How does a small protein grip a surface that mixes greasy side chains with exposed polar groups? The site here, on 5-hydroxyisourate hydrolase, offers leucine-rich strands flanked by loops bearing glutamines and tyrosines. A binder must cover the nonpolar parts while giving partners to the polar groups it takes away from water. All the structures and binding outcomes that follow come from computation, and none from measurement.

The target sequence is: MKKTASLLMLTTLAFAPAAFSAPAGTLSVHILDQQTGMPPSDVTVTLEKQQQDKWTPIASGKTDHDGRIKSLYPEDQDMQPGVYKVAFKTADYFHGKKLDSFFPEIPVLFTVTRTNEKLHIPLLLSQYGYSTYKGS

The starting binder, a 120-residue nanobody, is: QVQLQESGGGLVQAGGSLRLSCAASGSISTFLGSDWDRQAPGKQRELVATIFSTGNIFYADSVKGRFTISRDNAKNTVYLQMNSLKPEDTAVYYCNAVLDSEEEGMKKYWGQGTQVTVSS

Structure prediction before any mutation:
């Protein structure tokens, strides 16, 4: 009678890290001061979505040392189609430089037509005016 | 590389006129805005005029009614028409532009400056 050796087969279950494809960076902004050519840091930018003729707060952030917010929309949420508003809170930037600002803030309304559409909103800023456009 | 080149400076008598040009060259996707600045000897640089891509224009109070900023989109050139020149307009004039390029995105570029001298 042959002794049956039980071979303990150690199956290592390789847990693949959860394939969490967060929609990182679906909305980014960039501010440049036209007069200095330098990016304003620590500028507050808010994001709201229009829902039933009201503005619903979605996010708020501050620009980094390059004048950017790389991911203003929450990375753990899908960005749904609709009308959105970013508001660049630029007055404090000028007041900190002891300059007047014509604009208390700069609102930019834009339309999102696809879920998780990648969007970039540049702002060229001065005391006297601004330019914005759909960025790349 | 994007480059800006000023031209049109020189010597002119008080009451005269000059037209400065600022030509942009290189790979330019989008024009966003431009300034003319000036710096007189021993003084800080000051803003003279601004034009945005929207066509909005602003002037320093010291030049309002005498200077006109404009842009030719086809030539990627910004102009400063300076009329009724005064000795106090004597300075080096610098153009600058904010351009969006494929290589660098939104960035400000400066010219080397052109001398304007207004004699009495």
């Amino acid at each position: 009678m042959k002794k049956t050796a039980s071979l303990l087969m150690l199956t290592t279950l390789a847990f693949a890290p959860a394939a969490f494809s967060a929609p990182a960076g679906t909305l980014s902004v960039h501010i440049l001061d036209q007069q200095t050519g330098m990016p304003p840091s620590d500028v507050t930018v808010t994001l709201e979505k229009q829902q039933q003729d009201k503005w619903t707060p979605i996010a708020s952030g501050k620009t980094d040392h390059d004048g950017r917010i790389k991911s203003l929309y929450p990375e753990d949420q899908d960005m749904q189609p609709g009308v959105y508003k970013v508001a660049f809170k630029t007055a404090d930037y000028f007041h900190g430089k002891k300059l007047d600002s014509f604009f208390p803030e700069i609102p930019v309304l834009f339309t999102v037509t696809r879920t998780n559409e990648k969007l970039h909103i540049p702002l060229l800023l001065s005391q006297y005016g601004y330019s914005t456009y759909k960025g790349s | 590389q994007v480059q800006l080149q000023e031209s049109g400076g020189g010597l002119v008598q008080a009451g005269g006129s000059l037209r400065l040009s600022c030509a942009a060259s290189g790979s330019i996707s989008t024009f966003l805005g431009s300034d003319w600045d000036r710096q007189a000897p021993g003084k800080q640089r000051e803003l003279v005029a601004t034009i945005f891509s929207t066509g909005n224009i602003f002037y320093a109070d010291s030049v309002k009614g005498r200077f006109t900023i404009s842009r030719d989109n086809a030539k990627n050139t910004v102009y400063l028409q300076m009329n009724s020149l005064k000795p106090e307009d004597t300075a080096v004039y610098y153009c600058n532009a904010v351009l969006d390029s494929e290589e660098e995105g939104m960035k400000k570029y400066w010219g080397q400056g052109t001398q304007v001298t207004v004699s009495s």

Residues are numbered sequentially along each chain, not by an antibody scheme. Each design is built from and compared with the reference, the best design so far, which at first is the starting binder.

Q: What happens when Gly33Leu is made in the binder's CDR1?

A: The design ranks lower, and the replacement is dropped. Gly33 only grazes the target's Gln34 and Leu124, and with leucine there the binder cannot be placed reliably. The position may lack room for a side chain, or the loop may need glycine's backbone freedom.

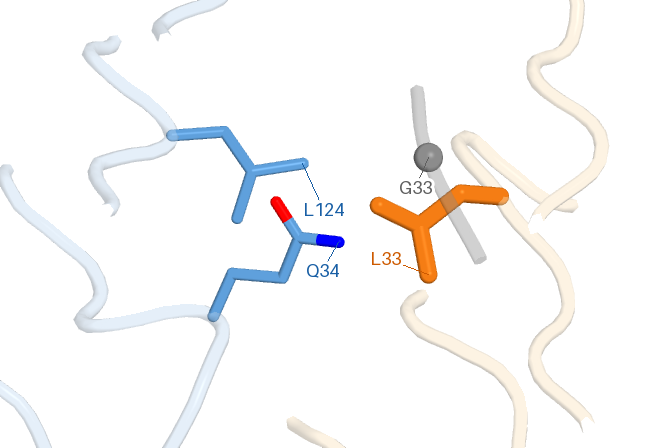
Gly33Leu near the target's Gln34 and Leu124, with the old side chain in gray, the new one in orange and target residues in blue. Each close-up shows one of several predicted models, with close polar atoms joined by dashes; some don't hold up in repeat predictions, and the text doesn't count them.

Q: How does Lys108Arg, in CDR3, fare?

A: It is predicted to destabilize the complex greatly and is discarded. Lys108 hydrogen-bonds to the backbone of the target's Gln34 and Gln35 and rests against Gln34 and Gly37. Arginine keeps the charge but yields no dependable pose, perhaps because its broad, flat tip cannot fit where lysine's compact amine does.

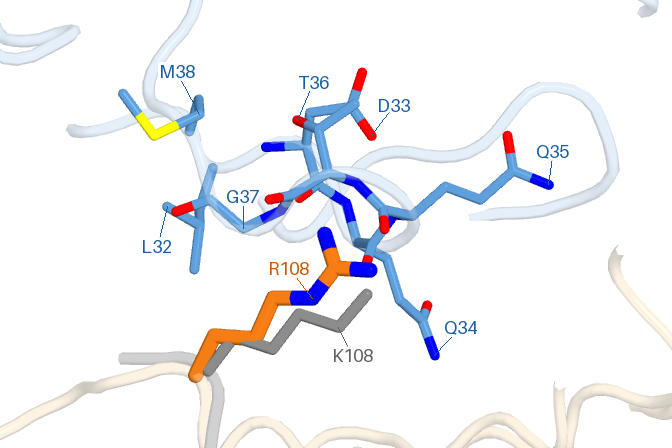
Lys108Arg laid onto the reference pose, beside target residues Leu32 through Met38.

Q: What about Phe52Lys in CDR2 together with Met106Asp in CDR3?

A: The pair ranks far worse and is not kept. In the reference, Phe52 lies against the target's Gly129 and Tyr130, while Met106 nestles among its His30, Ile31, Leu32, Pro122, Leu123 and Leu124. The new binding mode is uncertain. Burying aspartate in that largely nonpolar patch is probably costly, but the two effects cannot be separated.

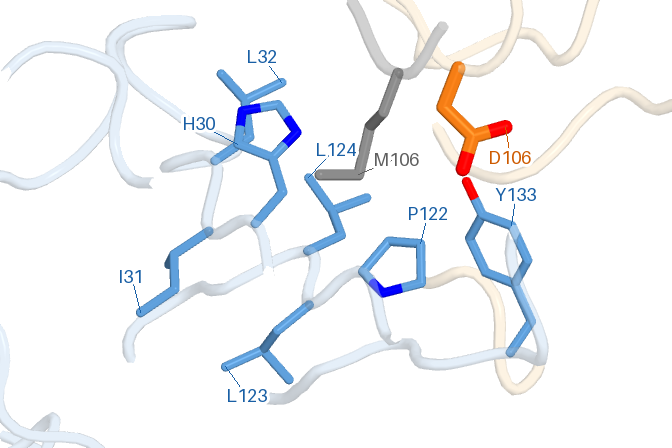
Met106Asp overlaid on the reference pose, with target residues including His30, Leu32, Pro122 and Leu124.

Q: Does combining Asn56Gly in CDR2 with Glu104His in CDR3 matter?

A: The combination is predicted to be neutral, so the reference stands. Neither position touches the target consistently, before or after, which may explain the tolerance. The binder's Leu47 loses contact with the target's Tyr128 at no evident cost.

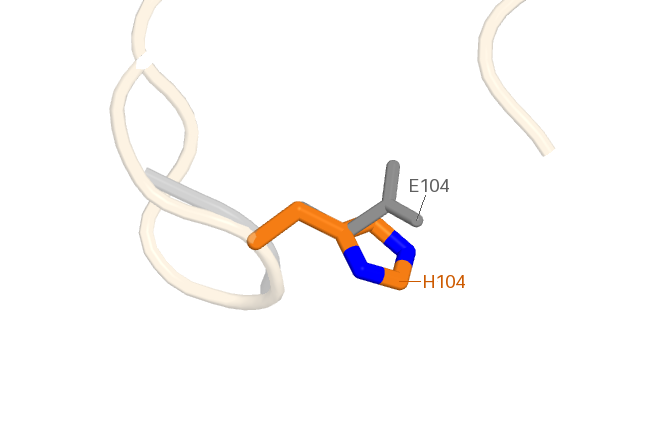
Glu104His, with no target residue near enough to be drawn.

Q: What does the added hydroxyl of Phe58Tyr do in CDR2?

A: The ranking is about the same, and phenylalanine stays. Either ring sits against the target's Tyr128, so the aromatic contact appears indifferent to the hydroxyl. The binder's Ser53 gains hydrogen bonding to the target's Ser131 without lifting the design.

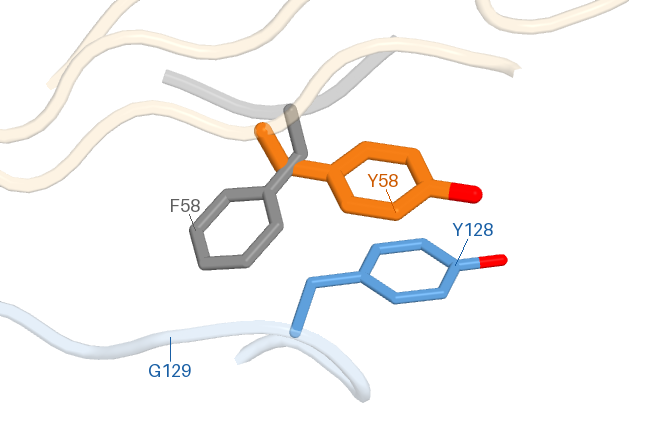
Phe58Tyr beside the target's Tyr128 and Gly129.

Q: What follows from Asp35Pro in CDR1?

A: This replacement is predicted to be strongly deleterious and is set aside. Asp35 touches and hydrogen-bonds to the target's Gln34, whereas the proline design has no well-defined placement. Proline lacks a polar side chain and constrains the backbone, and either could be responsible.

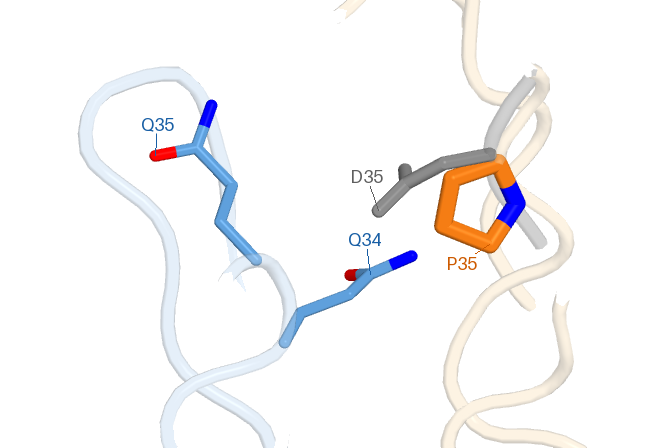
Asp35Pro superimposed on the reference pose, near the target's Gln34 and Gln35.

Q: What if Gly33Leu is paired with its CDR1 neighbor Ser34Arg?

A: The design ranks far lower, and neither replacement is retained. The original small residues both skim the target's Gln34, and the bulkier pair leaves the pose unresolved. Since Gly33Leu alone gives a smaller drop, arginine seems to add a penalty in this setting, possibly through crowding.

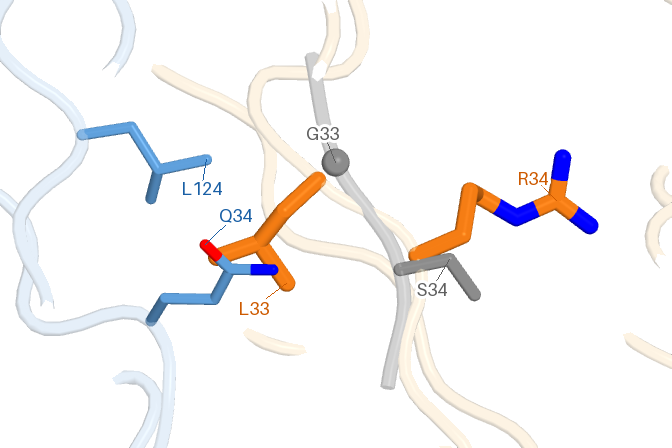
Gly33Leu and Ser34Arg laid onto the reference pose, by the target's Gln34 and Leu124.

Q: How do Gly33Tyr in CDR1 and Asp100Glu in CDR3 do together?

A: They are predicted to destabilize the complex severely, leaving the reference in place. Asp100 lies against and hydrogen-bonds to the target's Tyr133, but the new design has no trustworthy contacts to compare. Tyrosine may crowd the spot where glycine approaches the target, and the longer glutamate may misplace the acid group. Neither is tested alone.

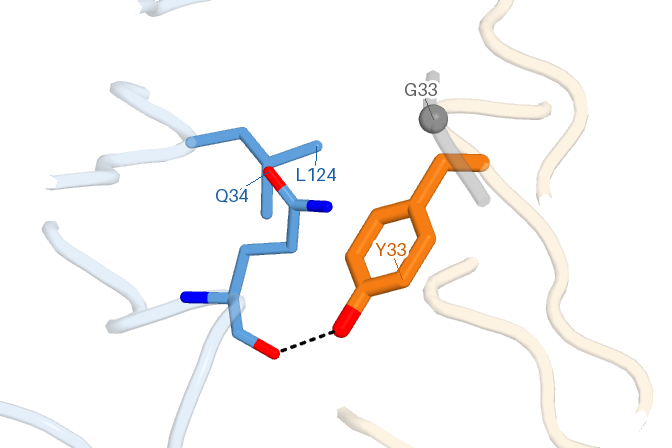
Gly33Tyr near the target's Gln34 and Leu124.

Q: What is the effect of Val98Phe in CDR3?

A: It ranks much worse, so valine remains. Val98 fits against the target's Leu32 and Leu124, and with phenylalanine no convincing arrangement emerges. Both side chains are hydrophobic, which suggests that size and shape are the issue.

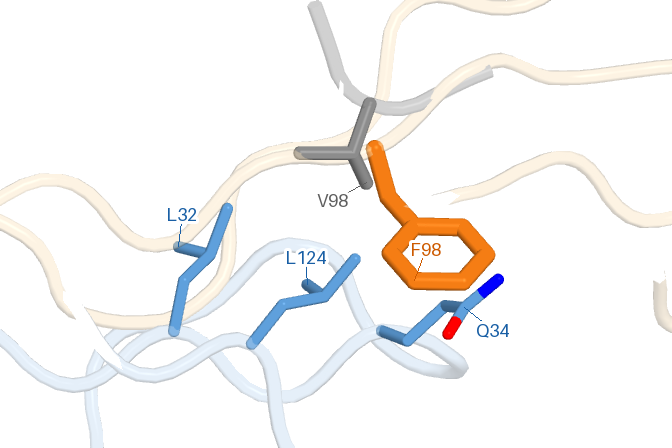
Val98Phe overlaid on the reference pose, with the target's Leu32, Gln34 and Leu124.

Q: What comes of Leu32Glu in the binder's CDR1?

A: The replacement is predicted to be neutral and is not carried forward. Like leucine, glutamate leans on the target's Tyr133, plausibly through its carbon chain. This position's backbone hydrogen bond to the target's Ser131 disappears, while the backbone of the binder's Glu104 gains one to the target's Arg68.

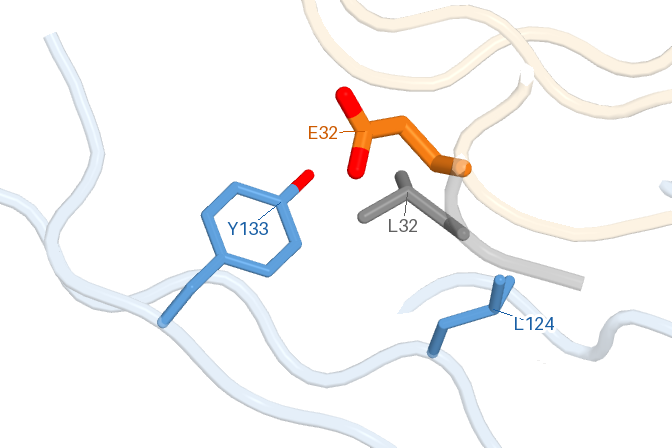
The binder's Leu32Glu beside the target's Leu124 and Tyr133.

Q: What happens when Asp35Asn removes a charge from CDR1?

A: The design ranks worse, and aspartate is kept. Asparagine still touches and hydrogen-bonds to the target's Gln34, and the binder's Phe52 even gains contact with the target's Leu124 and Ser131. The contacts therefore do not explain the drop. One possibility is that a carboxylate accepts the hydrogen bond better than an amide.

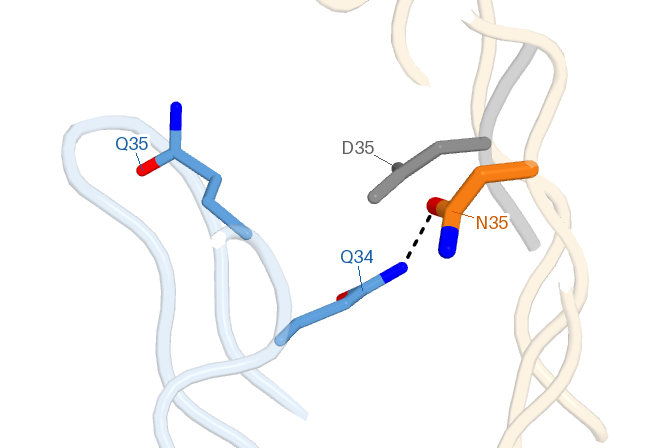
Asp35Asn next to the target's Gln34 and Gln35.

Q: Does shortening a CDR3 side chain by Glu104Asp change anything?

A: The ranking hardly moves, and the reference is unchanged. Neither acid holds a lasting contact with the target, consistent with the earlier tolerance of histidine here. The binder's Asp35 loses its packing against the target's Gln34.

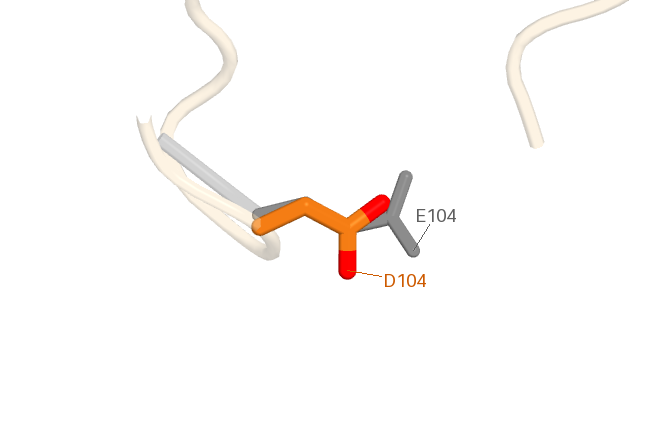
Glu104Asp, with no target residue within drawing range.

Q: How does the binder respond to Leu32Phe with Asp35Lys, both in CDR1?

A: The pair is predicted to be highly deleterious and is abandoned. The original residues engage the target's Tyr133, Ser131 and Gln34, but the new ones cannot be located with confidence. Lysine is a reasonable suspect, since the other replacements of Asp35 also rank lower, though phenylalanine may contribute.

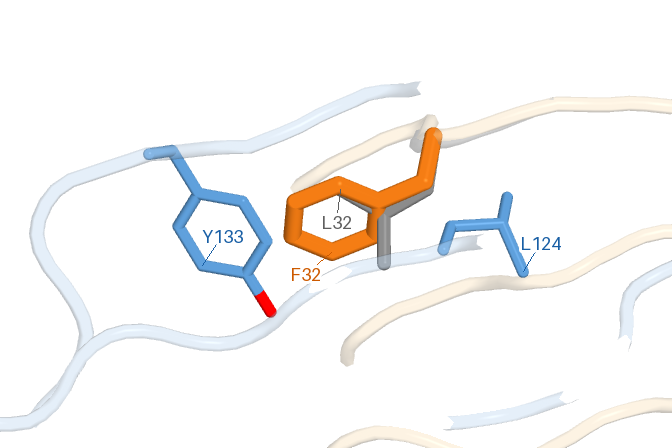
The binder's Leu32Phe laid onto the reference pose, near the target's Leu124 and Tyr133.

Q: What does Ile51Glu do in CDR2?

A: It is predicted to stabilize the complex, and this design becomes the reference. Both isoleucine and glutamate only brush the target's Gln34, so the effect may be indirect. The binder's Phe52 trades contact with the target's Tyr130 for Ser126, and the binder's Ser53 gains a hydrogen bond to the target's Ser131. Meanwhile, the binder's Asp35 and Leu47 lose packing against the target's Gln34 and Tyr128, respectively. The Ser53 bond also appears with the neutral Phe58Tyr, so it is not a sufficient explanation.

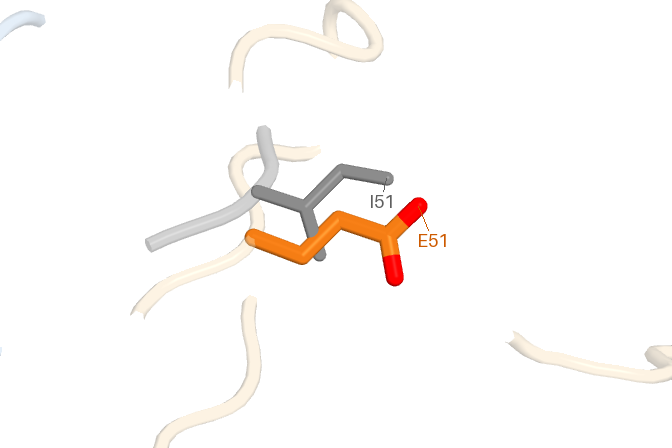
Ile51Glu, with no target residue close enough to appear.

Q: With Glu51 in place, how does Ser34Thr in CDR1 compare?

A: It ranks higher and is carried into the new reference. Threonine, like serine, makes only glancing contact with the target's Gln34. The binder's Asp35 regains its packing on that glutamine, while Phe52 loses a contact with it. The added methyl group may help settle the binder's backbone, although the contacts do not establish this.

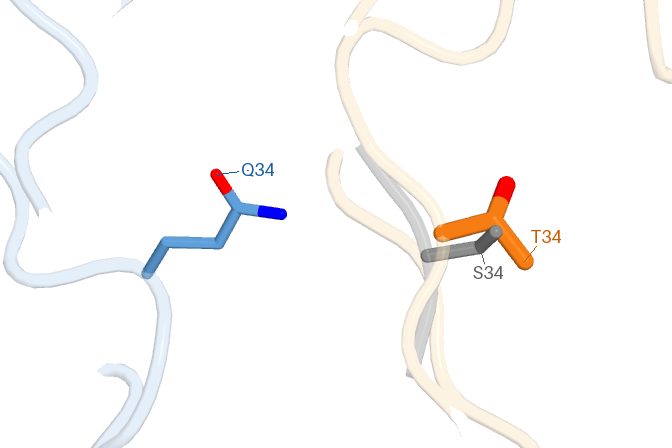
Ser34Thr beside the target's Gln34.

Q: What results from Thr50Arg in CDR2 plus Gly105Val in CDR3?

A: The design ranks far below the reference, and both replacements are dropped. Thr50 just reaches the target's Gln34, and Gly105 skirts its His30 and Arg68. Enlarging both leaves no credible pose. Either could be crowding the interface, as a light contact need not mean spare room.

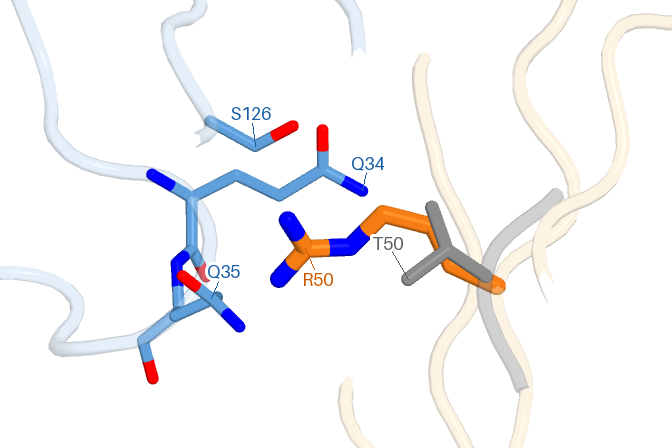
Thr50Arg superimposed on the reference pose, with the target's Gln34, Gln35 and Ser126.

Q: What about Phe52Leu in CDR2 with Ser101Thr in CDR3?

A: Together they are predicted to be beneficial, and both join the reference. Phe52 rests on the target's Gly129, whereas leucine also reaches Tyr128. The binder's Thr50 now hydrogen-bonds to the target's Gln34 and Gln35 and meets Tyr128, although Asp35 again loses packing against Gln34. Position 101 makes no persistent contact in either form. The smaller leucine may let CDR2 seat more closely, but neither replacement can be credited alone.

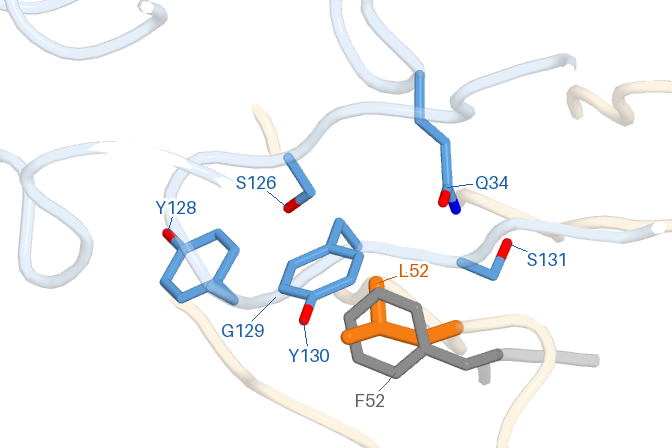
Phe52Leu among the target's Gln34, Ser126, Tyr128, Gly129, Tyr130 and Ser131.

The best design overall carries Ser34Thr, Ile51Glu, Phe52Leu and Ser101Thr. It ranks far better than the starting binder, and its interface is predicted with confidence.

Its sequence is: QVQLQESGGGLVQAGGSLRLSCAASGSISTFLGTDWDRQAPGKQRELVATELSTGNIFYADSVKGRFTISRDNAKNTVYLQMNSLKPEDTAVYYCNAVLDTEEEGMKKYWGQGTQVTVSS

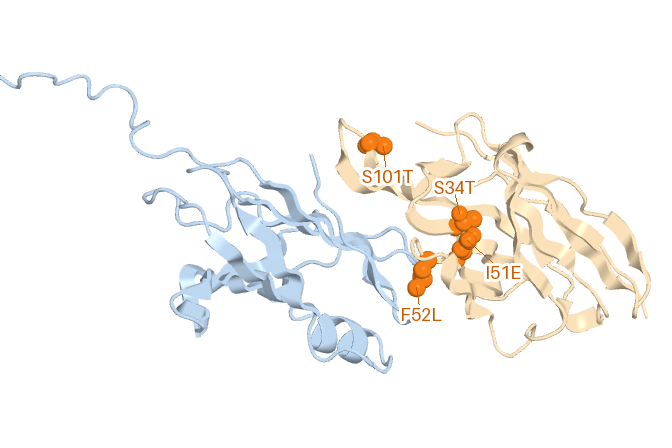
The whole final complex, with the target in pale blue, the binder in pale orange and the side chains that differ from the start as orange spheres.

For this target, the predictions favor a closely fitted nonpolar center, with the binder's Met106 on the target's strands around Leu32 and Leu124 and the compact Val98 alongside. On the binder's other nonpolar contacts, Leu47, Leu52 and an aromatic ring at 58 cover the target's Tyr128.

They also favor specific polar partners around that center. The target's Gln34 and Gln35 loop is held by the binder's Asp35, Thr50, Lys108 and the backbone of Glu51, with aspartate preferred to asparagine at 35 and lysine to arginine at 108. The binder's Asp100 bonds to the target's Tyr133, and its Ser53 to the target's Ser131. Threonine at binder position 34 and glutamate at 51 are favored despite little direct side-chain contact.

Binder positions 56 and 104 appear tolerant, and 32 accepts glutamate. The predictions argue against bulk at binder positions 33 and 98 and against replacing Asp35 or Lys108. On the weaker evidence of paired replacements, they also discourage charge at 52 or 106 and large side chains at 34, 50 or 105.